# Minibinder mutants against a bacterial DUF4160 domain-containing protein

Target, a bacterial DUF4160 domain-containing protein: MPTVKNISSPYRFFFYSFDCNEPMHVHVQRERMACKFWLEPIALSKNHGFTSKELNTIREIIYNNRNKIVEAWHEHCGEASRSEN

Starting binder: MTEEEKILALAIYASVELGDDDAAMFFFNILRIKNPGKSHREIADIFMDWLMEGMKLYEELEKELKKKKNQ

Here is the predicted structure of the unmutated complex.
């Protein structure tokens, strides 16, 4: 999994390569909980097990690190797209 | 839940936990075959559901292994 590095948090932020043709988003996991957030705009897509309070925390972390997450997405998925140019 | 389904759920969990993107893509395609006519986004949601089930099953297996070590 392409993992977003250097986000100081208890959550793992990552992508699946099978999703590179979807709108930009990030998967978030901790323990037995996982969710998916769109990035343009930042919005919850799906949640498994996180509380509303935890989702608000995750949303804030994504907001504060949006440029890093978007950069990681393009580094992974945009390189695949660029190969056709 | 069949034994085949348990194995698939655990395999999906393992692919994500080990960070094996190619394995995750392989299992995503298996879910696409098992769910004909569903969109990519629908299959991705199903993949996430199976991941959660795999996590649950693995936790149960860890508890079983602990019990055997304590006997």
């Amino acid at each position: 999994m392409p993992t977003v590095k250097n986000i100081s948090s208890p959550y793992r932020f990552f992508f699946y390569s099978f999703d590179c043709n979807e709108p930009m988003h990030v998967h978030v996991q901790r323990e037995r909980m996982a969710c998916k957030f769109w990035l343009e705009p930042i919005a919850l897509s799906k949640n498994h097990g996180f509380t509303s309070k935890e989702l608000n925390t995750i949303r804030e972390i994504i907001y504060n690190n949006r440029n890093k997450i978007v950069e990681a997405w393009h580094e992974h998925c945009g390189e695949a797209s660029r190969s056709e140019n | 839940m069949t034994e085949e389904e348990k194995i698939l759920a655990l395999a999906i969990y393992a692919s994500v936990e080990l960070g094996d993107d190619d394995a995750a893509m392989f299992f995503f395609n298996i879910l696409r075959i098992k769910n004909p006519g569903k969109s990519h986004r629908e299959i991705a949601d199903i993949f996430m559901d199976w991941l959660m089930e795999g996590m649950k099953l693995y936790e149960e297996l860890e508890k079983e292994l602990k019990k055997k070590k304590n006997q």

All structures and binding effects here are predicted by computation, and none is measured.

## Binder helices against target Y16, F18 and A34

The first mutant changes binder F to L at position 28 and L to F at position 51. Predicted call: far worse than the starting design, which remains the reference. Binder F28 rests on target F18 in the reference, while binder L51 grazes target Y16. The mutant cannot be placed reliably on the target, so its contacts offer no explanation.

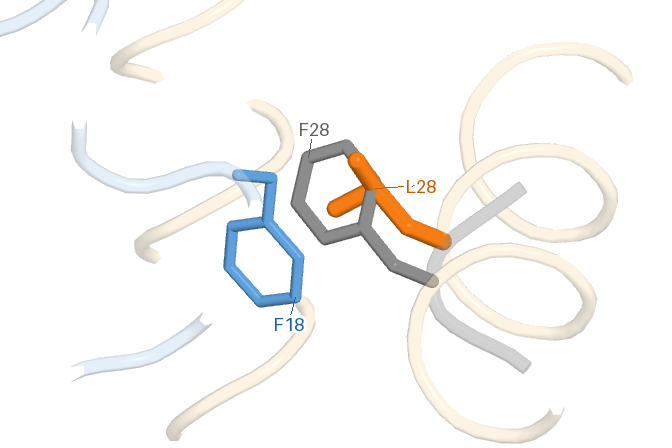
F to L at position 28 beside target F18, with the old side chain gray, the new one orange and target residues blue. These views use one predicted model apiece and draw its polar contacts as dashes; the text counts only contacts that most of the models share.

Predicted affinity class for V to T at position 16, M to F at position 48 and L to F at position 51: improved. Binder T16 keeps valine's packing on target F14 and Y16, hydrogen bonds to that tyrosine and adds a backbone hydrogen bond to target R12. Binder F48 covers target A34, C35, K46 and H48, as methionine does, while binder F51 only brushes target Q29 and A34. The new hydroxyl and the broad ring at 48 may both help. This mutant becomes the reference.

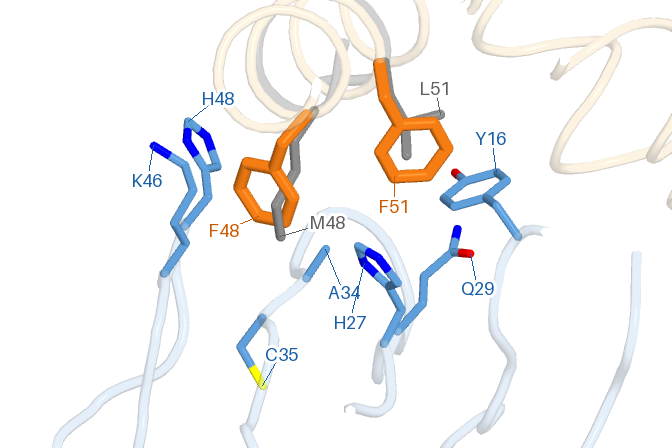
M to F at position 48 and L to F at position 51, near target Q29, A34, C35, K46 and H48.

Next come T to L at position 16 and F to M at position 47. Predicted call: greatly reduces binding. No dependable complex emerges. Leucine lacks the hydroxyl that can bond to target Y16, and methionine replaces a ring lying against target Y16 and F18, so either loss could matter.

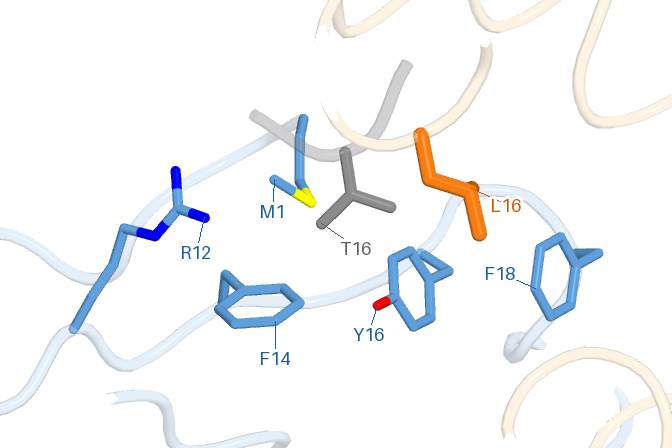
T to L at position 16, with target R12, F14 and Y16.

For A to S at position 24 with F to V at position 28, the computed call is far worse. Binder residue 24 trades target Y16 for F18, and binder V28 still reaches target F18. Binder H40 loses its hold on target D19 and E22, suggesting that the helix 2 mutations disturb the fit along this target loop.

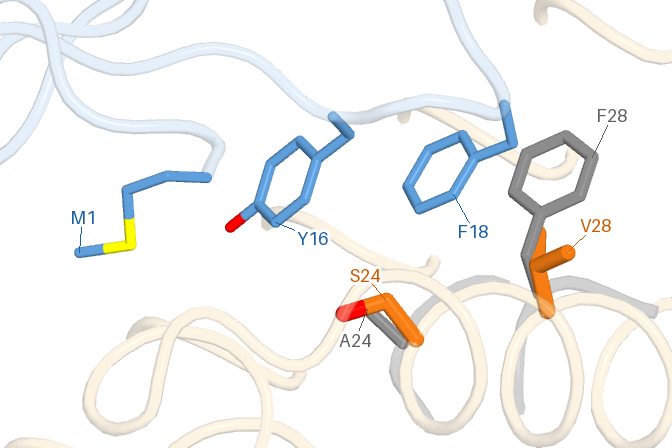
A to S at position 24 and F to V at position 28, with target M1, Y16 and F18.

Modelled affinity class for F to L at position 48 and F to S at position 51: compromised. Binder L48 meets target H27 in place of the patch formed by A34, C35, K46 and H48, and binder S51 makes no lasting contact. Removing both rings probably leaves these target strands poorly covered.

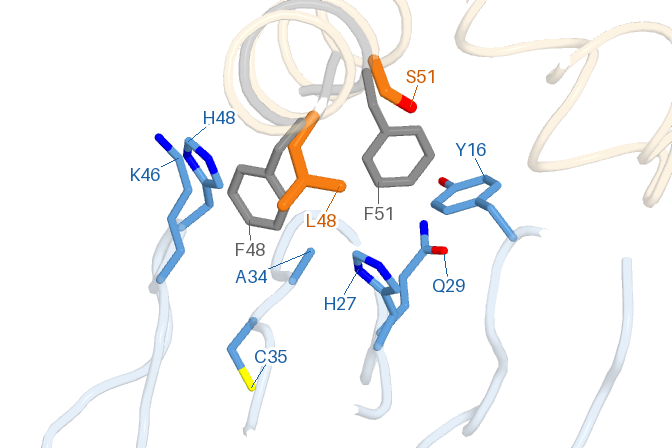
F to L at position 48 and F to S at position 51, with target H27, A34, K46 and H48.

The next mutant has A to D at position 24 and D to W at position 45. Predicted call: sharply reduces binding. In the reference, binder A24 sits against target Y16 and binder D45 against target K46. The mutant's placement is uncertain, but crowding a charge against tyrosine and removing an acid beside lysine are both plausible costs.

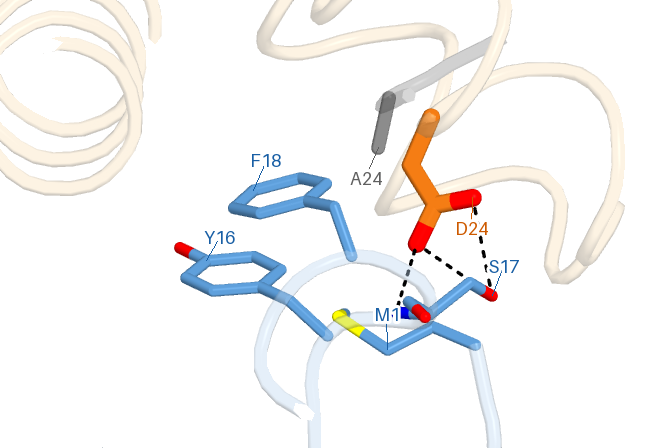
A to D at position 24, with target Y16, S17 and F18.

## Polar contacts around target R12, S17, E22 and R32

For E to Q at position 17, D to N at position 21 and A to P at position 24, the predicted call is far worse. Binder E17 forms a salt bridge with target R12 in the reference, and binder D21 hydrogen bonds to the backbone and side chain of target S17. The amides remove both charges, and proline may distort helix 2, though there is no trustworthy mutant complex to confirm this.

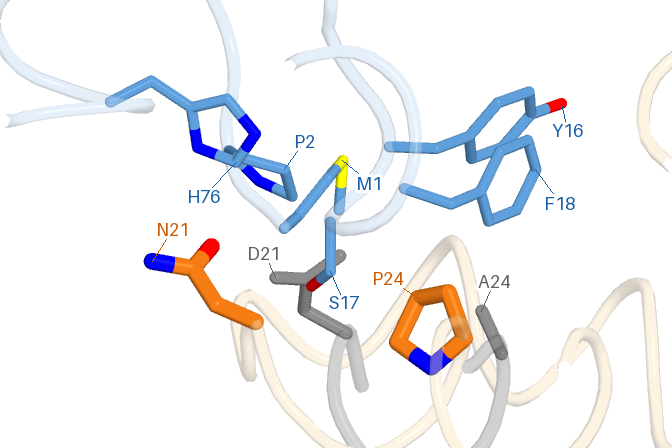
D to N at position 21 and A to P at position 24, with target M1, P2, Y16 and S17.

Expected affinity class for H to K at position 40, R to N at position 41 and M to N at position 55: severely compromised. Binder H40 hydrogen bonds to target D19 and the F18 backbone, whereas lysine only skims target N21. Binder N41 gives up arginine's salt bridge with target E22 and packing on target W38. A new hydrogen bond from binder N55 to the target R32 backbone apparently cannot compensate.

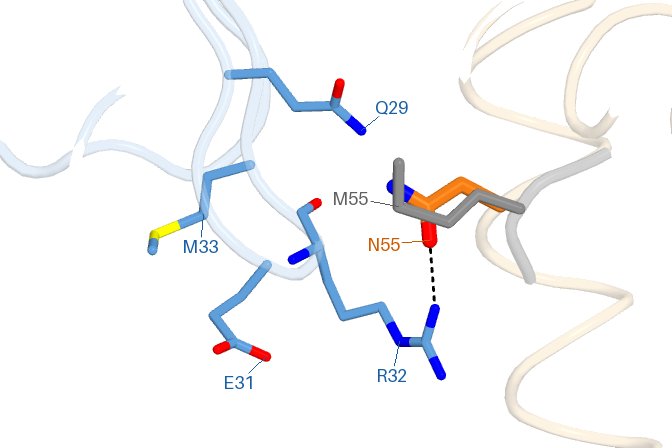
M to N at position 55, with target Q29, R32 and M33.

Another mutant pairs T to E at position 16 with D to N at position 45. Predicted call: greatly reduces binding. Binder E16 leaves target F14 and Y16 for a salt bridge with target R12, but binder E17 loses its own bridge there, so the exchange seems to gain little. Binder residue 45 also loosens its contact with target K46.

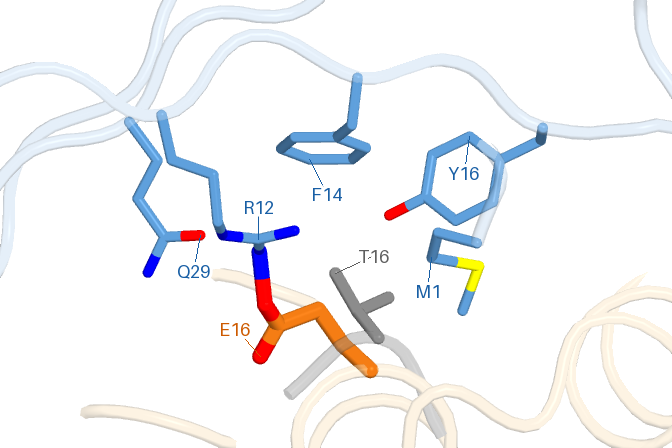
T to E at position 16, with target R12, F14 and Y16.

For A to M at position 44 with E to R at position 59, the modelled call is far worse. Methionine reaches target Y16, F18 and D19, where alanine hardly touches. Binder R59, however, turns a salt bridge with target R32 into a meeting of positive charges. Repulsion, crowding by methionine or both could be responsible.

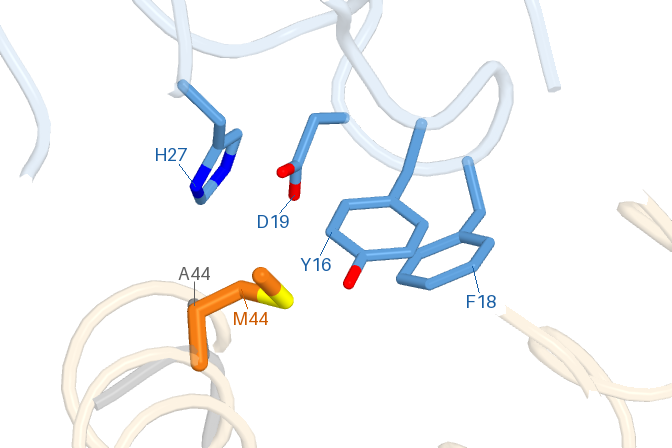
A to M at position 44, with target Y16, F18 and D19.

## The target K46 to H48 strand and the surface around Y16

Predicted affinity class for A to L at position 14 and M to A at position 52: improved. Binder residue 14 has no stable target contact in either form, and binder A52 still meets target H48. Binder F48 now reaches target N47, binder F51 settles on target A34, and binder K56 meets target H48, although binder E59 loses its salt bridge. The smaller residue may let helix 3 seat more closely. Both mutations enter the reference.

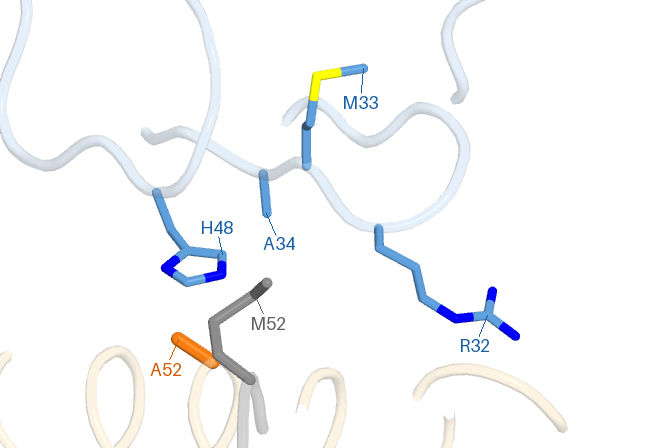
M to A at position 52, with target A34 and H48.

Next are T to A at position 16, D to N at position 20 and F to I at position 48. Predicted call: strongly reduces binding. Binder A16 loses target F14 and the hydrogen bonds to target R12 and Y16. Binder I48 keeps target K46 but exchanges A34, C35, N47 and H48 for H27 and K36. Binder residue 20 only grazes target M1 either way, making the other mutations likelier causes.

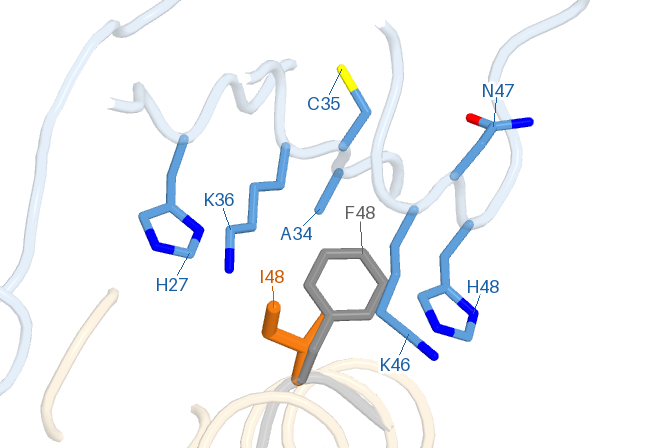
F to I at position 48, with target H27, A34, K36 and K46.

For F to W at position 47 with F to I at position 51, the computed call is no clear difference, and the reference stands. Binder W47 retains packing on target Y16 and F18 and adds a hydrogen bond to the tyrosine, while binder I51 loses target A34. A gain and a loss may cancel, or both may be minor.

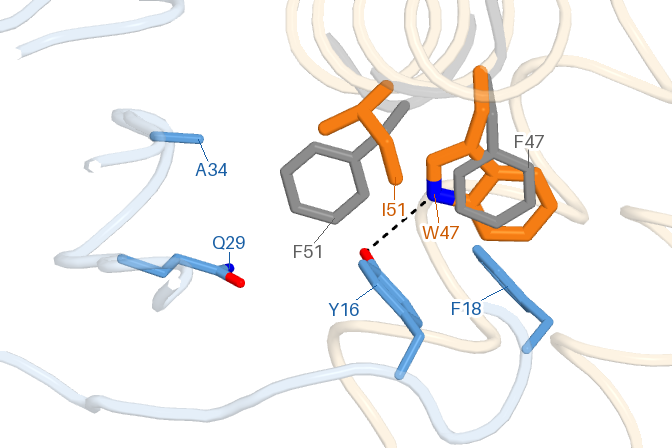
F to W at position 47 and F to I at position 51, with target Y16, F18 and A34.

Modelled affinity class for D to V at position 21 and K to M at position 56: compromised. Valine stays against target M1 and P2 but cannot reproduce aspartate's hydrogen bonds to target S17, and the backbone bond from binder G19 to target M1 also goes. Binder residue 56 keeps its contact with target H48, so position 21 is the more probable cause.

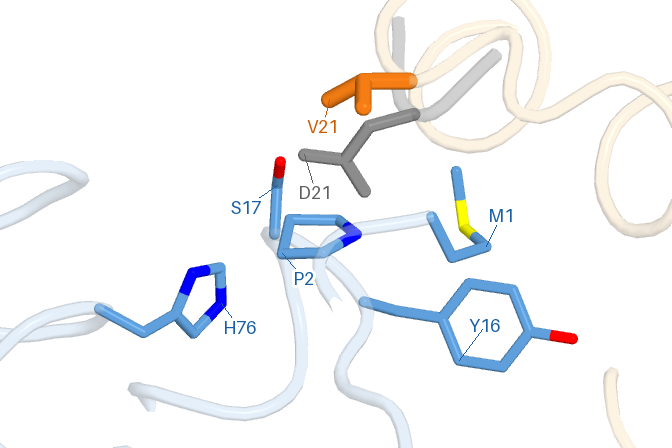
D to V at position 21, with target M1, P2 and S17.

The following mutant combines T to V at position 16, H to R at position 40 and M to H at position 55. Predicted call: greatly reduces binding. Binder V16 loses target F14 and the hydrogen bond to target Y16. Binder R40 keeps only the bond to the target F18 backbone, while binder H55 still lies on target R32. The thinner contacts at 16 and 40 may share the blame.

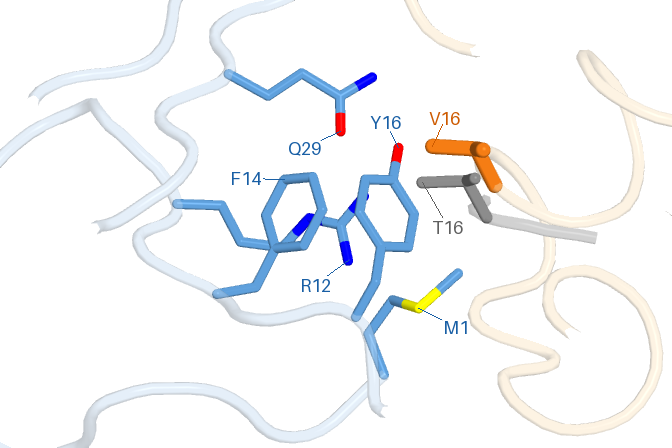
T to V at position 16, with target R12, F14 and Y16.

For M to S at position 25, F to W at position 48 and W to Y at position 50, the predicted call is better. Binder W48 keeps target A34, C35, K46 and N47 and trades H48 for H27. Binder S25 largely withdraws from target S17 and F18, and binder residue 50 has no steady contact before or after. The salt bridge to target K46 passes from binder D49 to D45. The larger ring may suit these strands, though its effect is not isolated. This mutant becomes the reference.

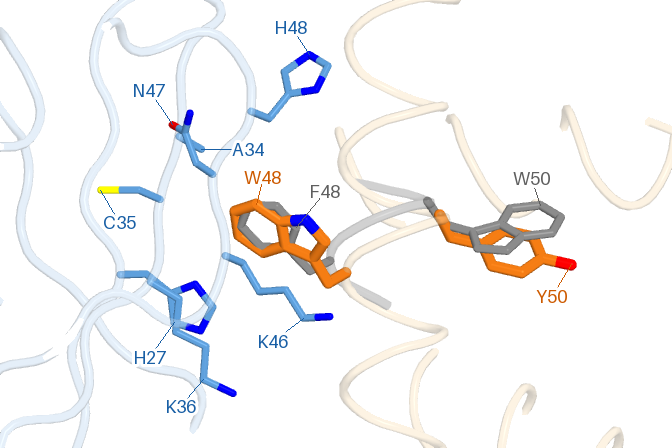
F to W at position 48 and W to Y at position 50, with target H27, A34, C35, K46 and N47.

Expected affinity class for D to F at position 20, S to W at position 25 and M to S at position 55: severely compromised. Binder F20 only brushes target M1, and binder W25 skims target S17 and F18. Binder S55 swaps packing on target R32 for hydrogen bonds to its backbone and to target H48. Exposed rings or lost packing may be costly, but the contacts leave the size of the drop unexplained.

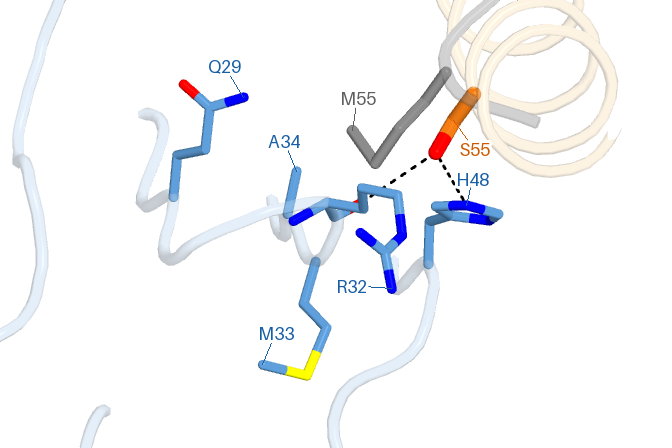
M to S at position 55, with target R32 and H48.

## The whole interface

The best design overall is predicted to bind far better than the start and carries binder L14, T16, S25, W48, Y50, F51 and A52: MTEEEKILALAIYLSTELGDDDAASFFFNILRIKNPGKSHREIADIFWDYFAEGMKLYEELEKELKKKKNQ

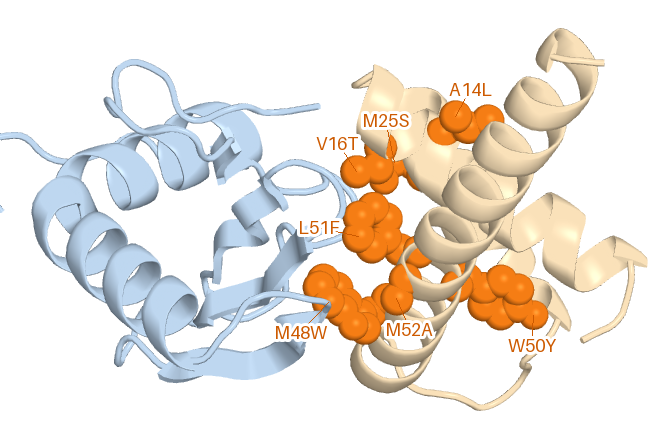
The final complex, with the target pale blue, the binder pale orange and side chains that differ from the start as orange spheres.

The predictions favor a large aromatic at binder position 48, spread over the target strands bearing A34 and K46, with a small residue at binder 52. Around target Y16 and F18, they favor the binder's threonine at 16, alanine at 24 and aromatics at 28 and 47. The preferred polar pairs are binder D21 with target S17, binder H40 with target D19, binder R41 with target E22, and binder acids at 45 and 59 facing target K46 and R32, with binder M55 also against that arginine.

They disfavor leucine or isoleucine at binder 48, loss of the hydroxyl at 16, polar residues or proline at 24, and positive charge beside target R32. Every mutant combines mutations, so these preferences for single positions remain inferences.